# Designing a nanobody against a DUF5615 domain-containing protein: substitutions and their predicted effects

The target is a DUF5615 domain-containing protein from Acidobacteriota.

Target sequence: MARLFFDEPLSEELCESVADIFPGSLHVRLLGHGGASDTAVWELARTHGCLLVSKDEDFHRLSVLRGAPPKFMWIRLGNCSTRDVDQLLRLRRDDIVTFDEQDEATVLELL

Starting nanobody, numbered sequentially along the chain: QVQLVESGGGVVQAGGSLRLSCAASGSGVTILRMAWYRQAPGNVRRLVAAILLEDGETNYEDSVRGRFTISRDNAENTVSLQMNSLKPEDTAIYYCNVRYTIEGVRADYNSWGQGTQVTVSS

Predicted complex (target, then binder):
């Protein structure tokens, strides 16, 4: 079952809003690690066994350099609301599940 | 797709050195990173060293830092791993890995070499 790890710029509300399709998803602030560096966020997602979700291209660079885990879901919406992100995750649910279950691709761009 | 050709494995005494090499080829792809992973019997495959092709930034597993050096030749799309001060715990199958993108595809992909055995005897 895919579990998501949301980076600080994404809303904490996403954990509850997607709980029906991605239960047990986490947010860095709800874990008490608000203000954590990109490296620390990366390691938290790894140790919790989650797919890292962020808009930040710095995580693409970390993924390229360090490899999975974690796998990285890169939100490419540009300026967008929390509702836009929720709708994107729901629209792409099957792609996200497939991405979680395979080892060939380690970054999935969502837009 | 990307094809990988690995070489350089073998048997060496503890304290010795080996140099692994991997050449990547493929059309219609952009190679982002080349790396070495290793897998000891009964263990998962783990990253040993990686190098970004864009700017040459490297990453090393802590246990090999200072002993292993990854280097690249972008003109040849070749990566080498110089392994010095080898220890019995370095014994594993070493795999070359390439991270790449395909034009028009919204995902990053990996390609793996066939693996080359490194055995360090005490």
């Amino acid at each position: 079952m895919a579990r998501l790890f949301f980076d600080e710029p994404l809303s904490e509300e996403l954990c509850e809003s997607v709980a029906d399709i991605f239960p047990g998803s986490l947010h860095v602030r709800l874990l008490g690690h608000g203000g954590a560096s990109d490296t620390a966020v990366w390691e938290l997602a790894r140790t919790h066994g989650c797919l890292l979700v962020s808009k930040d291209e710095d995580f693409h660079r970390l993924s390229v350099l360090r490899g999975a885990p974690p796998k990285f879901m890169w939100i490419r919406l540009g300026n967008c609301s929390t509702r836009d992100v929720d709708q994107l995750l729901r629209l792409r649910r099957d792609d996200i599940v497939t991405f979680d279950e395979q080892d060939e691709a380690t970054v999935l761009e969502l837009l | 797709q990307v094809q990988l050709v690995e070489s350089g494995g073998g048997v060496v005494q503890a304290g010795g050195s080996l140099r692994l090499s991997c050449a990547a080829s493929g059309s219609g792809v952009t190679i982002l990173r080349m790396a070495w992973y290793r897998q000891a019997p009964g263990n998962v495959r783990r990253l040993v060293a990686a190098i970004l092709l864009e700017d040459g930034e490297t990453n090393y597993e802590d246990s090999v830092r200072g002993r292993f050096t990854i280097s690249r030749d972008n003109a040849e799309n070749t990566v080498s791993l110089q392994m010095n001060s080898l220890k019995p715990e370095d014994t594993a199958i070493y795999y070359c890995n390439v991270r790449y993108t395909i034009e028009g595809v919204r995902a990053d992909y990996n390609s793996w070499g066939q693996g080359t055995q490194v055995t360090v005897s005490s």

Every structure and every outcome below comes from a structure prediction model; nothing here has been measured in an assay.

## 1. Positions 52, 57 and 109

This variant has three substitutions: L to F at position 52 and E to S at position 57, both in CDR2, and Y to I at position 109 in CDR3. In the template, L52 packs against target R61, V64 and L65. E57 forms a salt bridge with R61 and also leans on L65, while Y109 sits against A105.

The variant comes out behind in the prediction, so the template stays as it is. The model doesn't settle on a binding pose, leaving no new contacts to read. One likely cost is at position 57, since serine has no charge to pair with R61, but the three changes can't be separated.

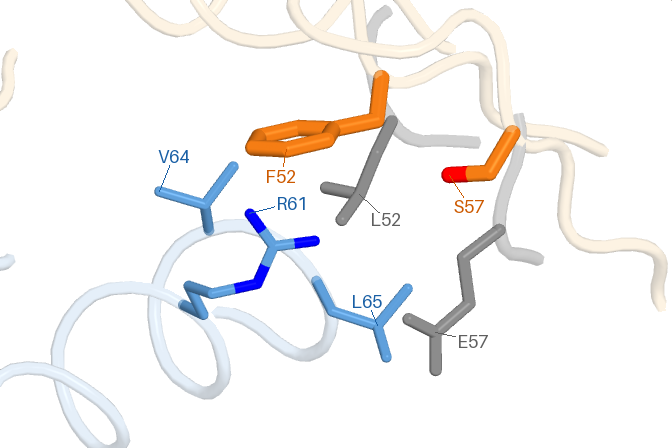
L to F at position 52 and E to S at position 57, near target R61, V64 and L65, with the old side chains in gray, the new ones in orange and the target in blue. Dashes in these pictures mark polar contacts in a single prediction; the text goes by what most predictions agree on, which may be fewer bonds.

## 2. Position 50

Here there is a single substitution, A to L at position 50 in CDR2. The alanine only grazes target L65.

The modelled interaction gets stronger, and L50 joins the template. The leucine now packs on L65. Elsewhere, R33 gains a hydrogen bond to the backbone of L65, and R99 gains them to the backbones of V64 and L65. There is a price: L52 lets go of R61 and V64, and E57 no longer packs on L65. A larger nonpolar side chain facing a leucine probably helps.

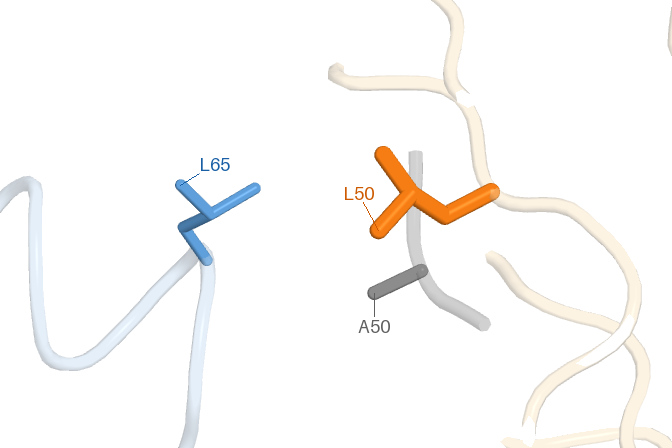
A to L at position 50, near target L65.

## 3. Positions 32, 33 and 55

The substitutions are L to V at position 32 and R to I at position 33, both in CDR1, plus D to Y at position 55 in CDR2. L32 packs on target V64. R33 packs there too and hydrogen-bonds to the backbones of V64 and L65. D55 lies close to R61, with only slight contact in this template.

This combination is predicted to be strongly deleterious, and the template doesn't change. No reliable placement on the target emerges. Tyrosine removes a negative charge near the positive R61, which may contribute, though the variant doesn't isolate it.

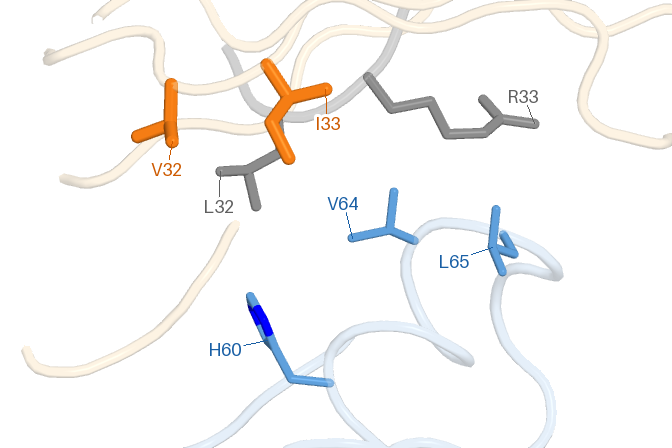
L to V at position 32 and R to I at position 33, near target H60, V64 and L65.

## 4. Positions 108 and 110

Two CDR3 residues change: D to T at position 108 and N to Q at position 110. D108 hydrogen-bonds to target H60, pairs backbone to backbone with T106 and V107, and packs on V107, but its negative charge is close to that of E109. N110 pairs through its backbone with E104.

The variant comes out ahead in the prediction, and both substitutions are carried forward. T108 keeps all the favorable contacts and adds a hydrogen bond from its backbone to T106. Q110 keeps the backbone pairing and now packs on T106. Losing the like charge beside E109 plausibly helps; how much each substitution adds is unknown.

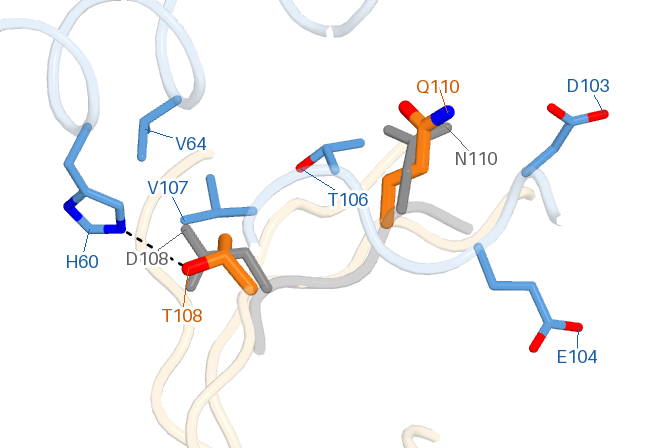
D to T at position 108 and N to Q at position 110, near target H60, V64, D103, E104, T106 and V107.

## 5. Positions 32 and 33

Both substitutions are in CDR1: L to V at position 32 and R to L at position 33. L32 packs on target V64, as does R33, which also hydrogen-bonds to the backbone of L65.

The modelled interaction gets much weaker, and the template stands. Again the model offers no dependable pose. Valine is smaller than leucine, so position 32 may cover V64 less well, but the change at 33 could matter too.

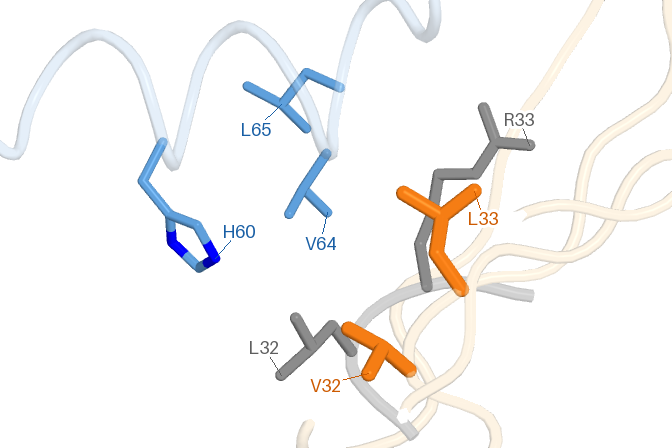
L to V at position 32 and R to L at position 33, near target H60, V64 and L65.

## 6. Positions 32 and 50

Now L becomes I at two places, position 32 in CDR1 and position 50 in CDR2. The first leucine packs on target V64, the second on L65.

The pair is predicted to be strongly deleterious, so both leucines remain in the template. The binding pose is lost in the model. Isoleucine matches leucine in size and polarity, so neither property explains the drop; the different branching of the side chain is one possibility.

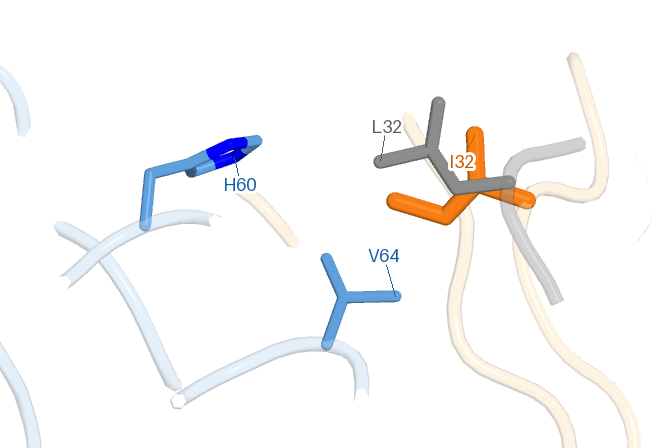
L to I at position 32, near target H60 and V64.

## 7. Positions 32 and 110

The substitutions are L to P at position 32 in CDR1 and Q to F at position 110 in CDR3. L32 packs on target V64. Q110 pairs with E104 through its backbone and packs on T106.

This variant falls far behind in the prediction, and the template is kept. No trustworthy pose is available to compare. Proline restricts the backbone, which may disturb CDR1, but the phenylalanine may share the blame.

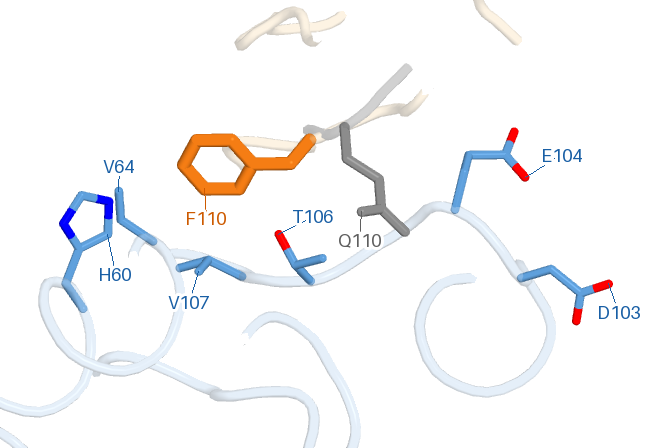
Q to F at position 110, near target H60, V64, D103, E104, T106 and V107.

## 8. Positions 99, 107 and 109

Three CDR3 substitutions arrive together: R to W at position 99, A to F at position 107 and Y to N at position 109. R99 packs on target V64 and hydrogen-bonds to the backbones of V64 and L65. A107 grazes V107 and E109, and Y109 packs on E104 and A105.

The modelled interaction gets far weaker, and nothing is carried forward. Yet there are many new contacts: W99 reaches S63, V64, G67 and T106, while F107 covers T98, F99, Q102, A105 and L108. N109 keeps only E104. Meanwhile L32 leaves V64, R33 loses its bond to L65 and R106 loses its backbone pairing with E109. The two bulky aromatics may be displacing these neighbors.

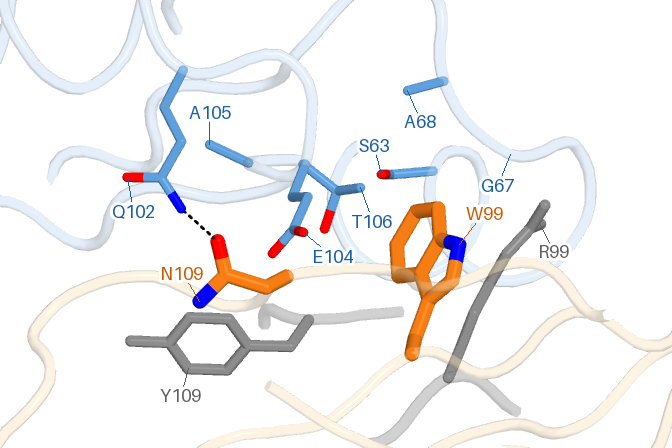
R to W at position 99 and Y to N at position 109, near target S63, G67, A68, Q102, E104, A105 and T106.

## 9. Positions 99 and 107

Glycine replaces two CDR3 residues, R at position 99 and A at position 107. As before, R99 packs on target V64 and bonds to the backbones of V64 and L65, and A107 makes only light contact with V107 and E109.

The variant is predicted to be strongly deleterious, and the template holds. G99 has no lasting contact with the target, while G107 touches what A107 did. R33 and L50 also lose contacts with V64 and L65, despite new hydrogen bonds from Y37 to the R66 backbone and from T108 to T106. Glycine has no side chain to replace the arginine's contacts, which is a likely part of the loss.

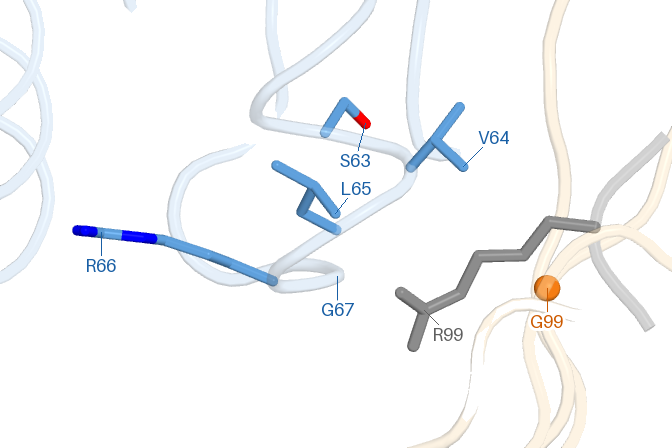
R to G at position 99, near target S63, V64, L65, R66 and G67.

## 10. Positions 99 and 108

In CDR3, R becomes D at position 99 and T becomes V at position 108. R99 contacts target V64 and L65 as described above. T108 hydrogen-bonds to H60, pairs along the backbone with T106 and V107, and packs on V107.

This one ends far behind in the prediction, with the template untouched. The model finds no convincing pose. Swapping a long, positive side chain for a short, negative one may hurt, but this variant alone can't separate that from the valine.

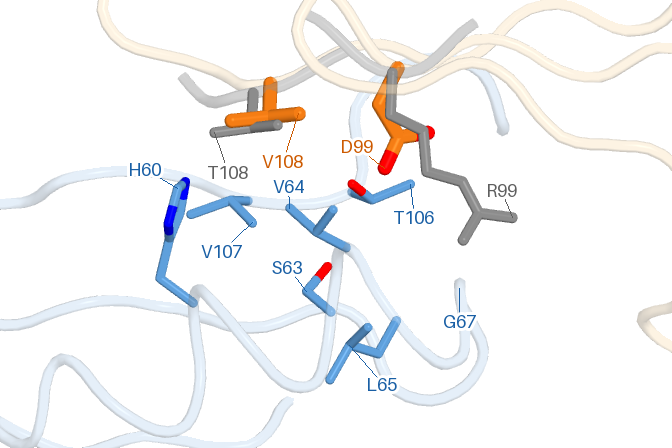
R to D at position 99 and T to V at position 108, near target H60, S63, V64, L65, G67, T106 and V107.

## 11. Positions 32, 107 and 109

The substitutions are L to I at position 32 in CDR1, with A to M at position 107 and Y to W at position 109 in CDR3. L32 packs on target V64, A107 makes slight contact with V107 and E109, and Y109 packs on E104 and A105.

The modelled interaction weakens greatly, and the template remains. M107 packs on F99 and A105, and W109 keeps its old contacts while adding a hydrogen bond to Q102. However, I32 now only grazes V64, R99 loses its bonds to the V64 and L65 backbones, and T108 loses H60. Larger side chains at 107 and 109 may shift the rest of the interface.

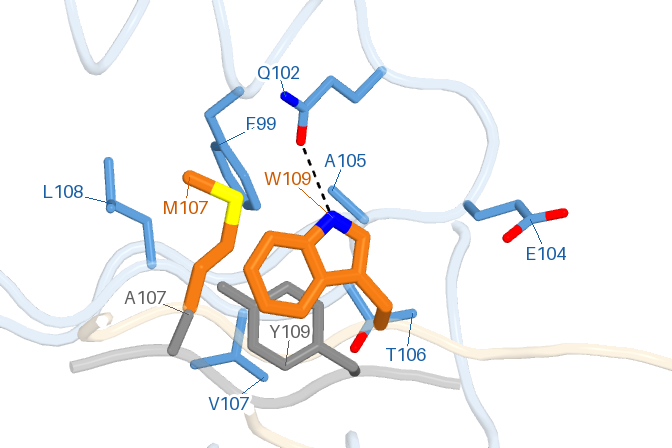
A to M at position 107 and Y to W at position 109, near target F99, Q102, E104, A105, T106, V107 and L108.

## 12. Position 108

This variant isolates T to V at position 108 in CDR3. The threonine hydrogen-bonds to target H60, packs on V107, and makes backbone hydrogen bonds with T106 and V107.

On its own, the substitution is predicted to be strongly deleterious, and T108 stays in the template. V108 packs on H60 and V107 and keeps the backbone pairing, and R99 even gains a bond to the R66 backbone. Valine can't hydrogen-bond to H60 through its side chain, but the contacts don't fully explain so large a drop.

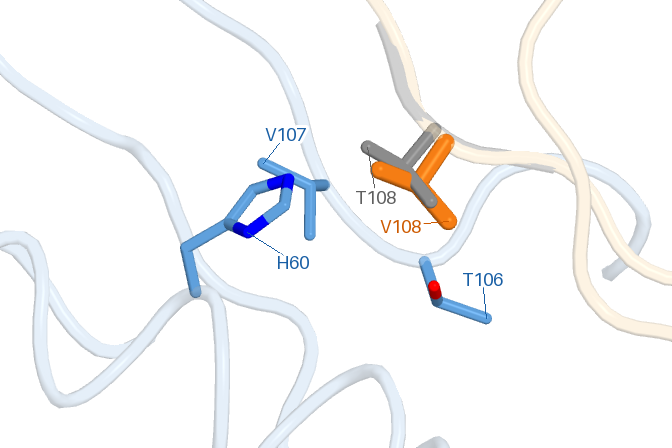
T to V at position 108, near target H60, T106 and V107.

## 13. Positions 99 and 109

Two CDR3 substitutions are combined: R to Y at position 99 and Y to L at position 109. R99 packs on target V64 and bonds to the backbones of V64 and L65. Y109 packs on E104 and A105.

The variant comes out ahead in the prediction and becomes the template. Y99 packs on V64, G67 and T106 and hydrogen-bonds to the backbone of A68. L109 keeps A105 but not E104, and R33 loses its bond to L65. Tyrosine's ring and hydroxyl offer both packing and polar contact, a plausible advantage, though the leucine may also contribute.

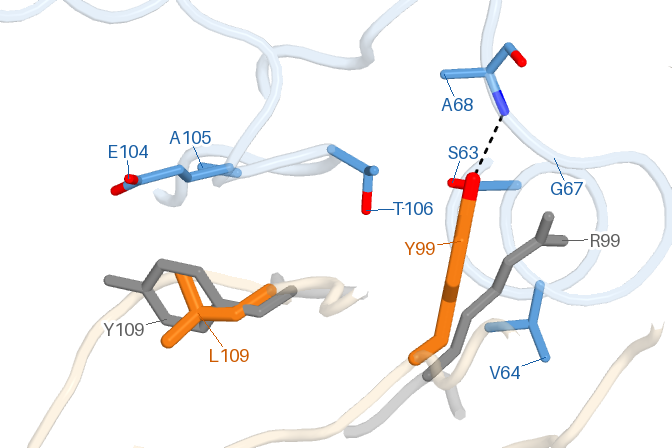
R to Y at position 99 and Y to L at position 109, near target S63, V64, G67, A68, E104, A105 and T106.

## 14. Positions 33 and 106

The changes are R to G at position 33 in CDR1 and R to K at position 106 in CDR3. R33 packs on target V64 and bonds to its backbone. R106 has a salt bridge and backbone pairing with E109, packs on E109 and L111, and lies near the like-charged R76.

The pair is predicted to be roughly neutral, and it isn't adopted. G33 barely meets V64, and K106 loses the salt bridge but keeps the pairing and packing. L52 regains R61 and V64, and D55 regains its salt bridge with R61, which may offset the losses.

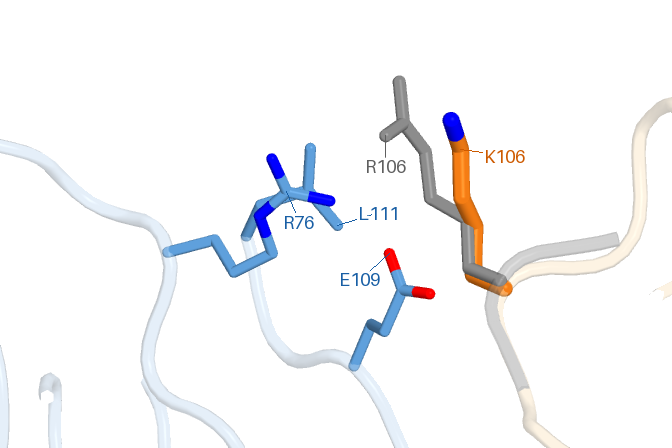
R to K at position 106, near target R76, E109 and L111.

## 15. Positions 99 and 106

Both substitutions fall in CDR3: Y to I at position 99 and R to K at position 106. Y99 packs on target V64, G67 and T106 and bonds to the A68 backbone; R106 makes the E109 and L111 contacts just described.

The modelled interaction gets weaker, so Y99 and R106 stay. I99 retains only V64, and K106 only its backbone pairing with E109. Q110 also loses a bond to the D103 backbone, while R33 regains one to L65. Isoleucine lacks the ring and hydroxyl of tyrosine, a likely factor, although lysine is present too.

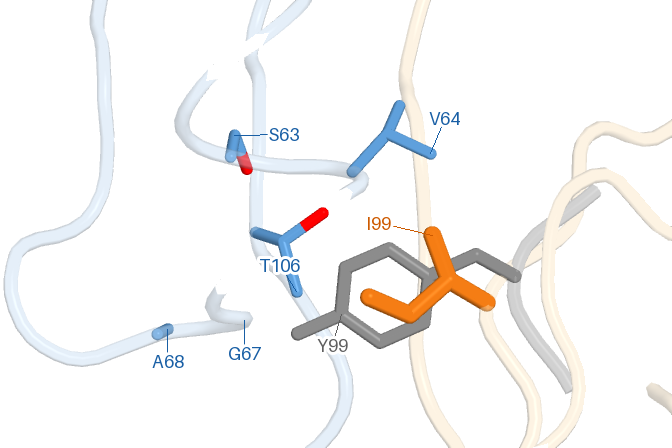
Y to I at position 99, near target S63, V64, G67, A68 and T106.

## 16. Positions 32 and 52

L becomes P at position 32 in CDR1, and L becomes F at position 52 in CDR2. In the template, L32 packs on target V64 and L52 on L65.

The prediction puts this variant far behind, and both leucines are retained. There is no well-defined pose to examine. Proline's rigidity may again be a problem for CDR1, but the data don't separate it from the phenylalanine.

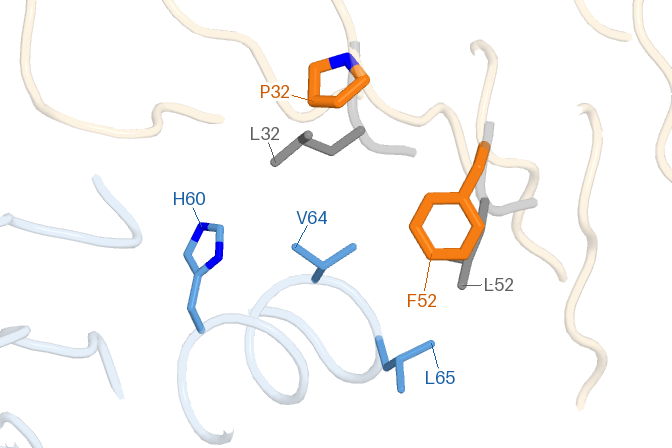
L to P at position 32 and L to F at position 52, near target H60, V64 and L65.

## 17. Positions 50, 106 and 107

The substitutions are L to A at position 50 in CDR2, with R to G at position 106 and A to L at position 107 in CDR3. L50 now touches target V64 and L65 only lightly. R106 has its salt bridge, pairing and packing near E109, and A107 brushes A105, V107 and E109.

The combination is predicted to be beneficial, and all three substitutions are kept. A50 still grazes L65, G106 keeps the backbone pairing with E109, and L107 packs on A105 and L108. L52 regains R61 and V64, and D55 its salt bridge with R61, while T108 loses its bond to H60 and one backbone bond to T106. The larger nonpolar side chain at 107 probably helps, but its share is unknown.

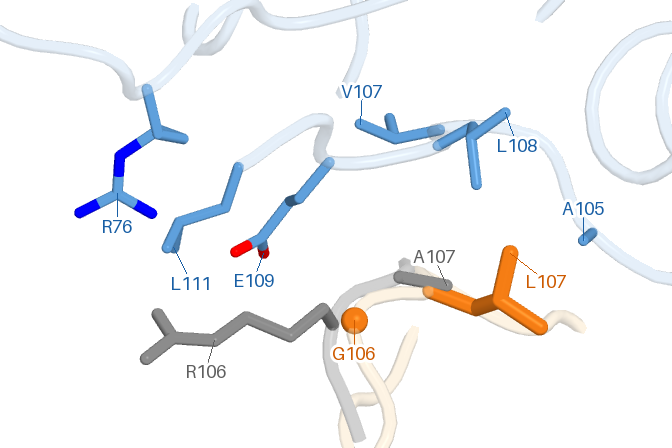
R to G at position 106 and A to L at position 107, near target R76, A105, V107, L108, E109 and L111.

## The final design

This last variant is the overall best, with a predicted interaction far stronger than the starting design's. It differs from the start at positions 99 and 106 to 110; position 50 is back to alanine.

Final nanobody: QVQLVESGGGVVQAGGSLRLSCAASGSGVTILRMAWYRQAPGNVRRLVAAILLEDGETNYEDSVRGRFTISRDNAENTVSLQMNSLKPEDTAIYYCNVYYTIEGVGLTLQSWGQGTQVTVSS

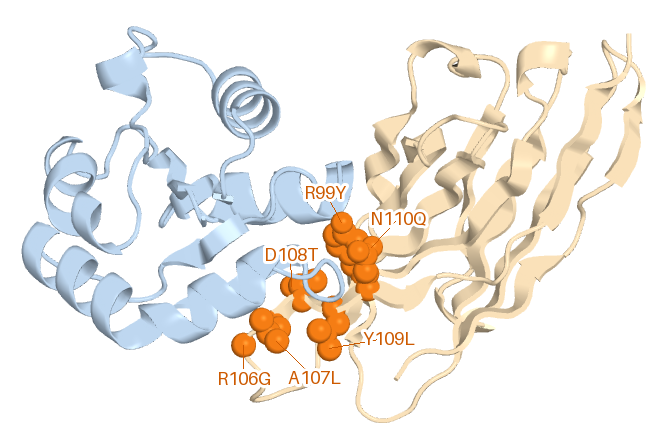
The whole final complex, with the target in pale blue, the binder in pale orange and the side chains that differ from the start as orange spheres.

## What this target wants from a binder

The predictions favor nonpolar side chains against target V64 and L65. Leucine at 32 is the safest choice: valine, isoleucine and proline all appear in variants that fare far worse, though never alone. Leucine at 52 also looks worth keeping, since both variants with phenylalanine lose.

Near R61, the predictions favor the negative charges of D55 and E57. Each was replaced only once, alongside other changes, so the support is modest. R33 contacts V64, but glycine there, paired with lysine at 106, is about neutral, so the arginine may not be essential.

In CDR3, tyrosine at 99 suits the surface formed by V64, G67, A68 and T106. Glycine, aspartate, tryptophan and isoleucine there all sit in losing combinations. Threonine at 108 is clearly preferred to valine, the one direct test, although the final design lacks the H60 bond, so that contact can't be the whole reason. Q110 is best kept with T108, as they entered together.

Leucines at 107 and 109 fit the nonpolar patch around A105 and L108, while bulkier residues there appear only in losing variants. At 106, the backbone pairing with E109 seems to matter more than a charged side chain, since glycine is accepted in the final design. Position 50 depends on context: leucine helps early, yet alanine belongs to the best design.

The broader caution is that adding contacts isn't enough. Large side chains can gain several while the rest of the interface slips, so judge a substitution by what its neighbors keep.